User: The target is the head-tail connector protein from Pediococcus pentosaceus.

Target sequence: MTNYKLDDAKKEELVEMLRDSLRLPGDIDAKLLNMYVLSSVQYVLNSINDEQTFDAVVASDLFNFVVVDYATLLYSNRGGVNVPITDNIKSALLQLNSYGY

Starting nanobody, numbered sequentially along the chain: QVQLVESGGGSVQAGGSLRLSCAASGSIFSIIFMGWYRQAPGKQRELVAAITDGGTAVYADFVKGRFTISRDNAKNTVYLQMNSLKPEDTAVYYCKALVQLLEPPFLLVNYWGQGTQVTVSS

Modelled complex:
């Protein structure tokens, strides 16, 4: 598990993107969305080979897409078993791992 | 736990070809991608090519169409066909895999092979 400290403004941006993706009104499930965003950020950063690239990765639009897409998947399946990663997420993780090379 | 076993390295003359193989085995739920990195003496390790299990590939700019990565999903094996080799391609080539482990909580973990030497003589 990484110890990367996500900027609070970035976290709130991702939570709002997730809320928009799920079409949830107001502050519905606010605590839960926060948890899924933080879990998804850790999941993505755990996949990155070179921690020196984390700032560039976190700043990218592709990172936002992967985090929100994965968190959407977790939210949609929150009562089920662990869910396989989609091909879109796999391709995005590969691209994120090419930063700094 | 997962193991990566590399093969196919060796010495060739400039202009020659080599084919590298890397097979992954162990407690694997899913392989996200596999690929090749290289490290020449005194240089930092750099990406050569990588491929997802769905066939999406990326290549470093220096490859310039000389190398082709491919994958046999049934064998969890990736291949790097290296053509038109140059002395500057001399390096240790490392297999890498991003693997989702079979055991809960199904973590994503990077695995590296031991490396295989490629030497290209002028």
């Amino acid at each position: 598990m990484t110890n990367y400290k996500l900027d609070d403004a970035k976290k709130e941006e991702l939570v709002e993107m997730l809320r928009d993706s799920l079409r949830l009104p107001g502050d519905i499930d606010a605590k839960l969305l926060n948890m899924y965003v933080l879990s998804s950020v850790q999941y993505v950063l755990n996949s990155i080979n070179d921690e020196q690239t984390f700032d560039a990765v976190v700043a990218s639009d592709l990172f936002n897409f992967v985090v929100v897409d994965y968190a959407t998947l977790l939210y949609s399946n929150r009562g089920g078993v662990n869910v396989p990663i989609t091909d879109n997420i796999k391709s995005a993780l590969l691209q994120l791992n090419s930063y700094g090379y | 736990q997962v193991q990566l076993v590399e093969s196919g390295g060796g010495s060739v003359q400039a202009g020659g070809s080599l084919r590298l193989s890397c097979a992954a085995s162990g407690s694997i739920f899913s392989i996200i991608f596999m690929g090749w990195y290289r490290q020449a003496p005194g240089k930092q390790r750099e990406l050569v090519a990588a491929i997802t299990d769905g066939g999406t590939a990326v290549y470093a700019d220096f490859v310039k169409g000389r190398f082709t990565i491919s994958r046999d999903n049934a064998k969890n094996t990736v291949y790097l066909q290296m053509n038109s080799l140059k002395p500057e391609d001399t390096a240790v080539y490392y297999c890498k895999a991003l693997v989702q482990l079979l055991e809960p909580p199904f973590l994503l973990v990077n695995y590296w092979g031991q490396g295989t030497q490629v030497t290209v003589s002028s």

Model: All structures and binding effects here are computed predictions that experiments would have to confirm.

User: What do F33H, V58D and V109A do together in the nanobody?

Model: The variant is predicted to bind far better and becomes the parent sequence. In CDR1, His33 keeps Phe33's contact with target Leu94 but leaves Asn97. In CDR2, Asp58 rests against Leu94 as valine does, and adds a hydrogen bond to target Gln95. Position 109 in CDR3 makes no lasting contact either way. Among other shifts, binder Tyr37 and Thr52 gain hydrogen bonds to target Asn49 and Asp87 respectively, while binder Lys96 loses its bond to Asn97. This step alone cannot assign credit.

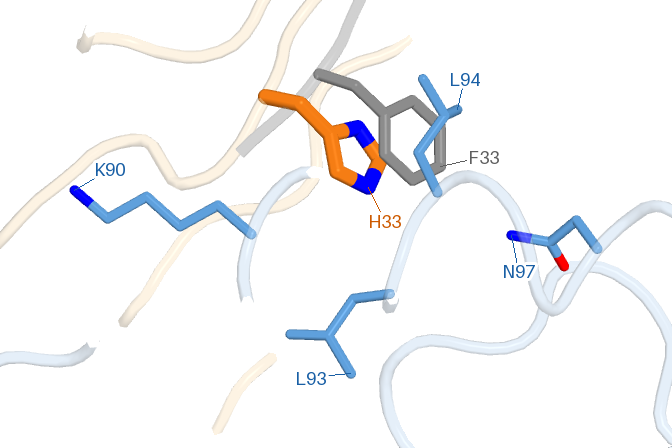
F33H beside target Lys90, Leu93, Leu94 and Asn97, with the old side chain gray, the new one orange and target residues blue. Throughout, dashed lines are the polar contacts of just the one model drawn; only those that persist from model to model count as bonds in the text.

User: What about reverting position 33 alone, with H33F?

Model: That is predicted to destabilize the complex greatly. His33 lies against target Leu94, whereas the phenylalanine variant cannot be placed reliably. Histidine therefore matters in this background and stays, perhaps because its smaller, polar ring fits better.

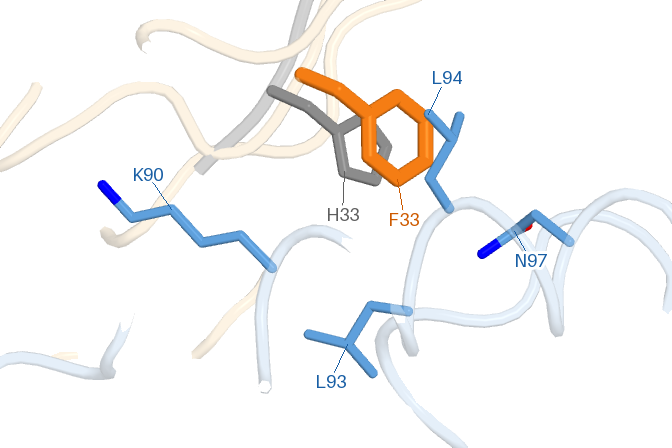
H33F beside target Lys90, Leu93, Leu94 and Asn97.

User: And L102F in CDR3?

Model: It is predicted to be helpful and joins the parent sequence. Neither side chain touches the target steadily, and binder Phe29 and Phe106 lose contacts around target Asn82, so the contacts do not explain the gain.

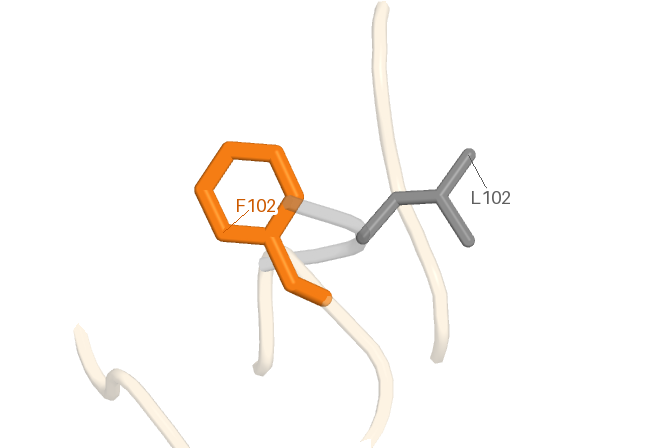
L102F, with no target residue close enough to draw.

User: How do D53E, T56S and N110R fare?

Model: They are predicted to be very harmful, leaving the binding arrangement uncertain. In the parent sequence, Asp53 forms a salt bridge with target Lys90, Thr56 hydrogen-bonds to target Asp87, and CDR3's Asn110 bonds to the backbone of target Ser47 and Ile48. Longer side chains at 53 and 110 may overshoot their partners, but no edit is isolated.

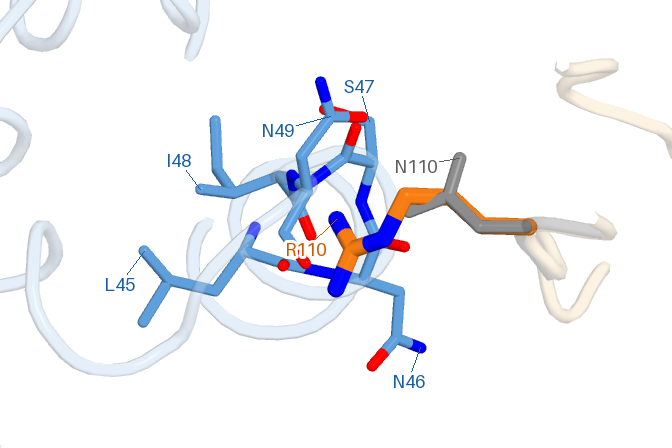
N110R, overlaid on the parent sequence's pose, near target Ser47, Ile48 and Asn49.

User: What about F29Y, T52P and N110Y?

Model: This variant is predicted to bind much worse and has no dependable pose. Phe29 in CDR1 has no steady contact to lose. Proline removes the Thr52 hydroxyl available to target Asp87, and tyrosine replaces Asn110's compact amide beside the target backbone. Any of the edits could contribute.

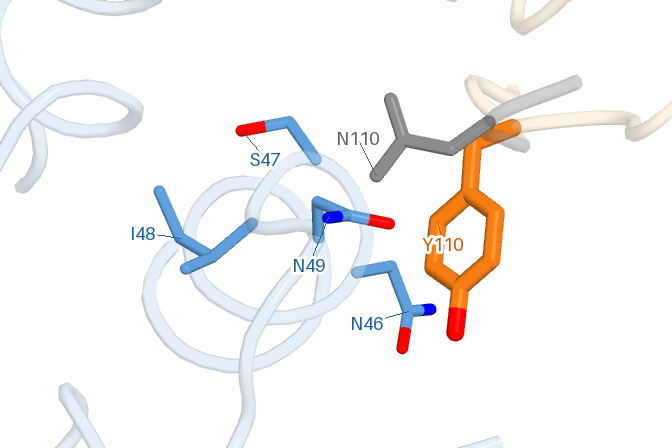
N110Y near target Asn46, Ser47, Ile48 and Asn49.

User: What does F106M do in CDR3?

Model: It is predicted to be harmless, with no clear gain, so the parent sequence stays. Like phenylalanine, methionine only grazes target Tyr43, suggesting that the ring adds little.

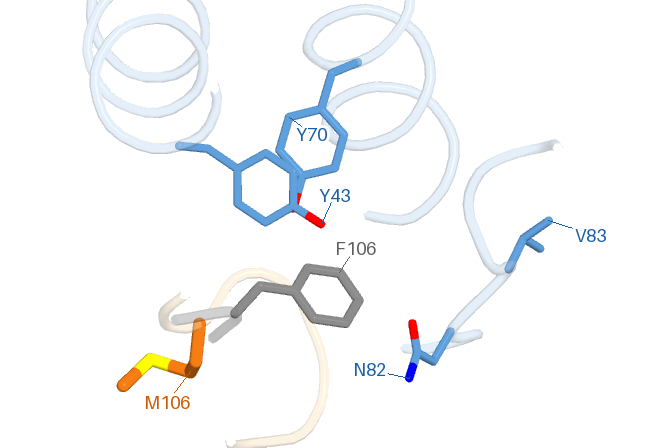
F106M near target Tyr43, Tyr70, Asn82 and Val83.

User: And F106G?

Model: Glycine is predicted to stabilize the complex and is carried forward. Contact with target Tyr43 remains marginal and does not explain this. Less bulk or a freer backbone may help the loop settle.

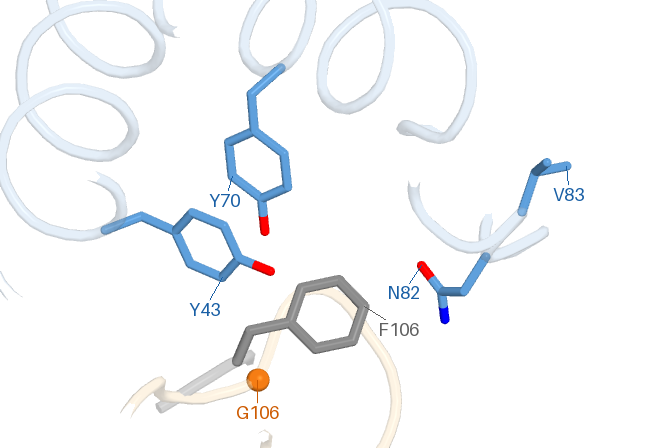
F106G near target Tyr43, Tyr70, Asn82 and Val83.

User: What happens with T52R in CDR2?

Model: The edit is predicted to be very harmful. Thr52 hydrogen-bonds to target Asp87 and nestles against Lys90 and Ser91. The arginine variant has no reliable placement, plausibly because a long, positive side chain fits poorly beside that lysine.

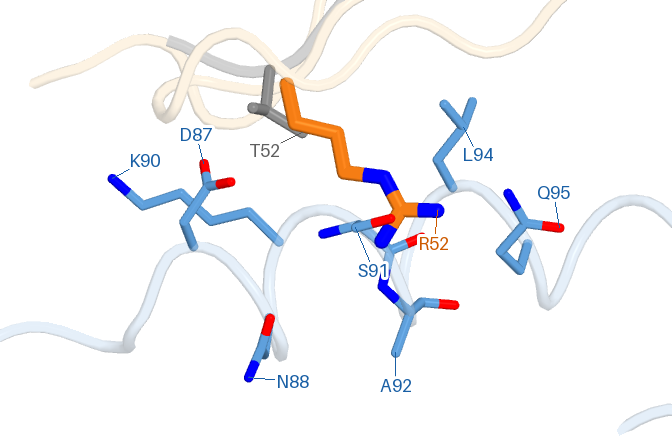
T52R, overlaid on the parent sequence's pose, near target Asp87, Lys90 and Ser91.

User: How about G55N, P105R and L108F?

Model: Together they are predicted to destabilize the complex severely, and its geometry becomes unclear. In the parent sequence, Gly55 in CDR2 skims target Asp87, while in CDR3 Pro105 brushes target Tyr70, Leu74 and Asn82, and Leu108 leans on target Tyr43. Altered loop shapes or crowding could be responsible, but the edits cannot be separated.

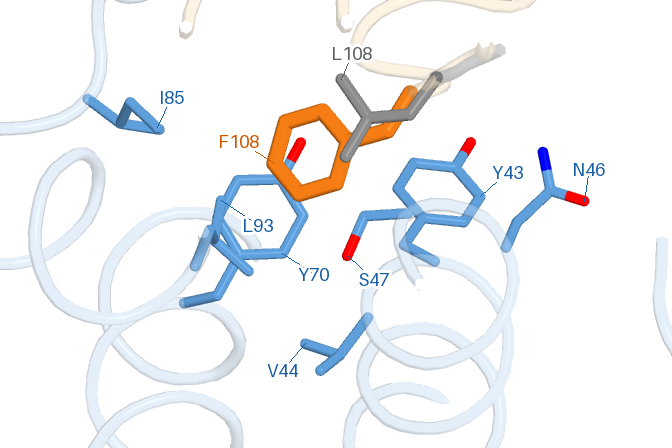
L108F near target Tyr43, Ser47 and Tyr70.

User: What does T56V do?

Model: The nanobody is predicted to bind far worse. Valine is close to threonine in size but lacks its hydroxyl, so the hydrogen bond to target Asp87 gives way to a faint contact with Ser91. Binder Thr52 and Gly54 also lose their bonds to Asp87, suggesting an interdependent network that new packing elsewhere cannot replace.

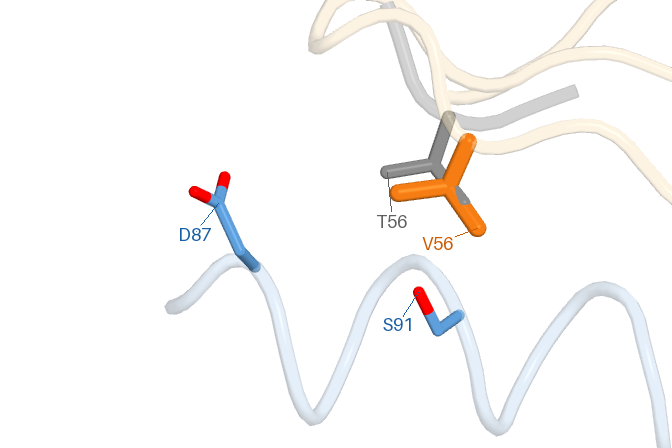
T56V beside target Asp87 and Ser91.

User: And D53N, in the same loop?

Model: It is predicted to be very harmful. Asp53 sits near the like charge of target Asp87 but forms a salt bridge with Lys90. Neutral Asn53 holds no steady contact, the pose shifts, and binder Gln100 loses its hydrogen bond to target Tyr43. The attraction apparently outweighs the repulsion.

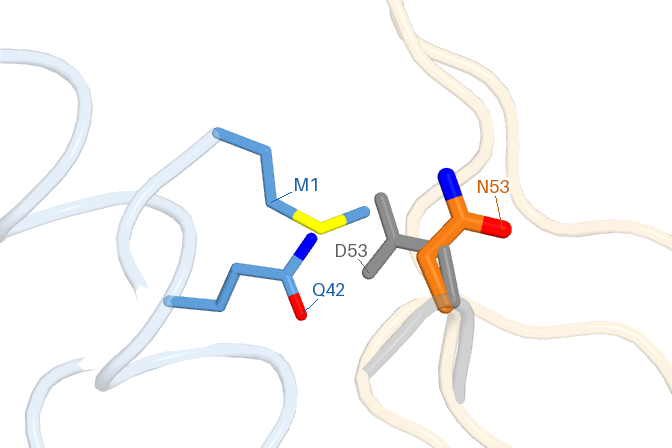
D53N near target Met1 and Gln42, with the parent sequence overlaid on the variant's pose.

User: What about G106L?

Model: With leucine, the design is predicted to bind worse. Both residues only brush target Tyr43, so the contacts offer no explanation. Glycine's advantage over leucine, phenylalanine and methionine may reflect its small size or flexibility.

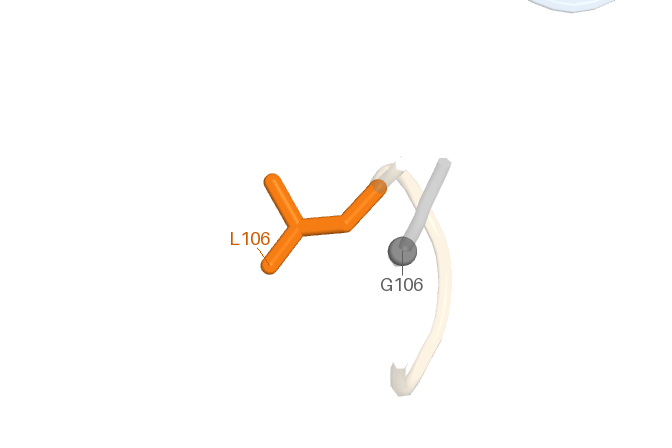
G106L, with no target residue close enough to draw.

User: How do D53E, T56N and P104L compare with the parent sequence?

Model: They are predicted to destabilize the complex greatly. Glu53 keeps the salt bridge to target Lys90, and Leu104 in CDR3 meets target Asn82 more fully than proline does. However, Asn56 loses threonine's bond to target Asp87 and just reaches Ser91. That echoes T56V, though the other edits may share the blame.

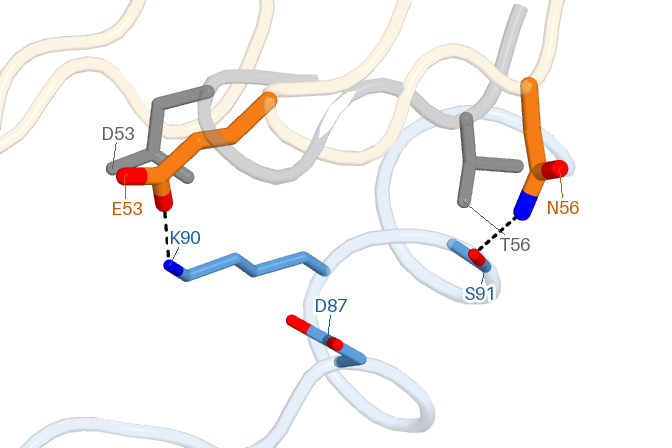
D53E and T56N beside target Asp87, Lys90 and Ser91.

User: What about I32L, D53N and D58N?

Model: This combination is predicted to bind much worse, with no trustworthy pose. In the parent sequence, CDR1's Ile32 and CDR2's Asp53 both engage target Lys90, while Asp58 lightly touches target Leu94 and Gln95. D53N could suffice, given its effect alone, so little can be inferred about the others.

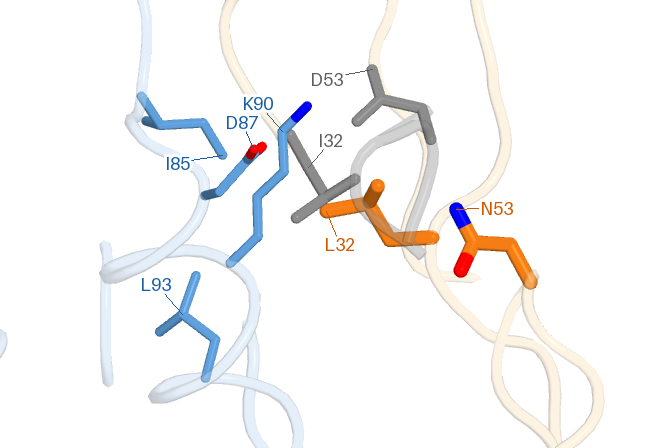
I32L and D53N near target Ile85, Asp87, Lys90 and Leu93.

User: What does A50L do in CDR2?

Model: It is predicted to be highly harmful. Leucine touches target Leu94 as alanine does, but binder Thr52 loses its hold on target Asp87, Lys90 and Ser91. The extra bulk probably displaces the loop.

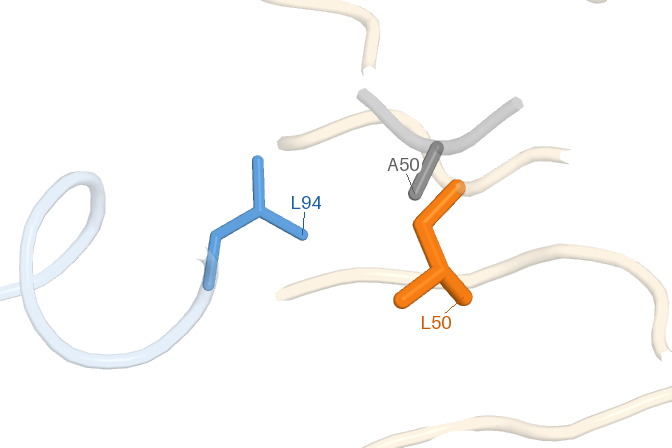
A50L beside target Leu94.

User: And K96G in CDR3?

Model: The edit is predicted to destabilize the complex severely. Lys96 hydrogen-bonds to target Asn49, and with glycine there the nanobody cannot be positioned with confidence. Losing that bond or loosening the base of the loop could explain it.

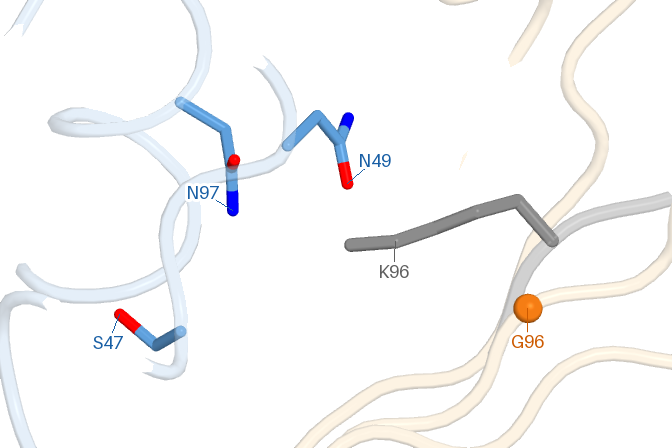
K96G near target Ser47, Asn49 and Asn97.

User: How do A50E, G54A and L98I fare?

Model: The variant is predicted to bind far worse, and its pose is unresolved. In the parent sequence, Ala50 meets target Leu94, Gly54's backbone bonds to target Asp87, and CDR3's Leu98 rests on target Ser47 and Leu93. A charge beside leucine, a strained turn or altered branching might each contribute.

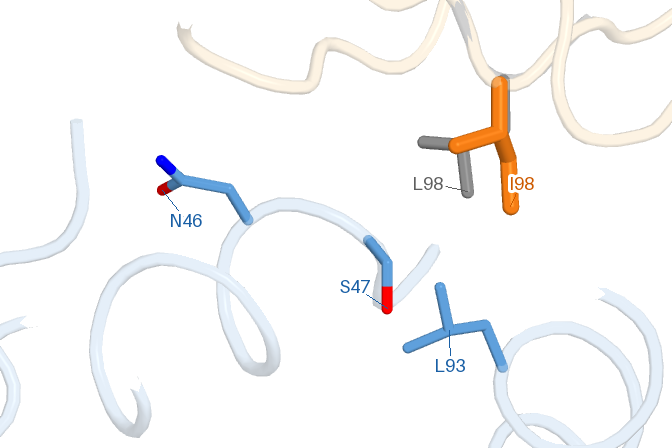
L98I, overlaid on the parent sequence's pose, near target Asn46, Ser47 and Leu93.

User: What about K96R?

Model: Arginine is predicted to be very harmful despite keeping the charge. It trades lysine's hydrogen bond to target Asn49 for packing there, and bonds to target Asn97 and the Ser47 backbone. Binder His33 also gains contacts, but Ala50 loses target Leu94, and Thr52 loses target Asp87 and Lys90. The new bonds seem to come at the expense of CDR2's fit.

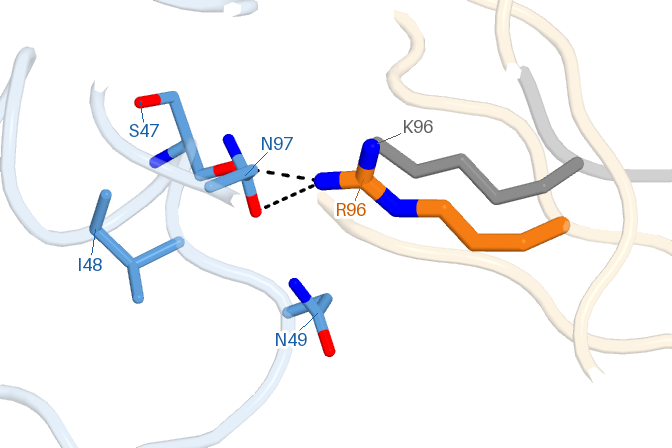
K96R near target Ser47, Ile48, Asn49 and Asn97.

User: Which design is best overall?

Model: The one carrying F33H, V58D, L102F, F106G and V109A, which is predicted to bind far better than the starting nanobody.

Final sequence: QVQLVESGGGSVQAGGSLRLSCAASGSIFSIIHMGWYRQAPGKQRELVAAITDGGTADYADFVKGRFTISRDNAKNTVYLQMNSLKPEDTAVYYCKALVQLFEPPGLLANYWGQGTQVTVSS

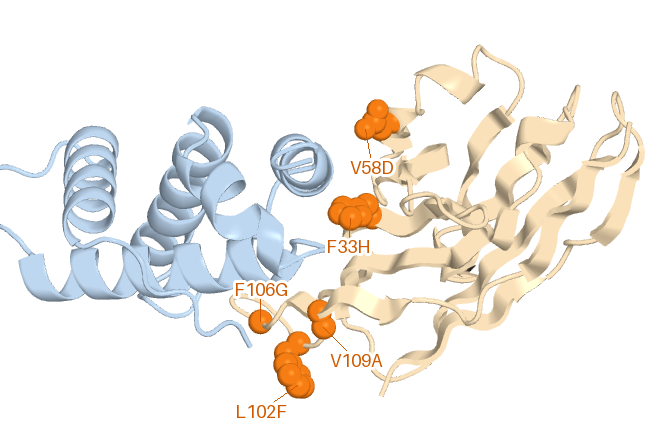
The final complex, with the target pale blue, the binder pale orange and side chains that differ from the start as orange spheres.

User: What does this target want from a binder?

Model: The predictions favor a compact, polar CDR2, with Thr52, Thr56 and the Gly54 backbone hydrogen-bonding to target Asp87. Target Lys90 is best met by negatively charged Asp53, with Ile32 alongside, and target Leu94 by His33 and a small Ala50.

Across the interface, binder Lys96 and Tyr37 hydrogen-bond to target Asn49, with binder Trp112 lying against it. The nanobody's Leu98 supplies hydrophobic contact with target Leu93, its Leu108 and Gln100 engage target Tyr43, and its Asn110 bonds to the target backbone at Ile48. Of these, only Lys96 is tested alone. Phe102 and Gly106 are also favored despite little direct contact.

The predictions argue against bulk at binder positions 50, 52 and 106, phenylalanine at 33, neutralizing Asp53, removing Thr56's hydroxyl, or replacing Lys96, even with arginine.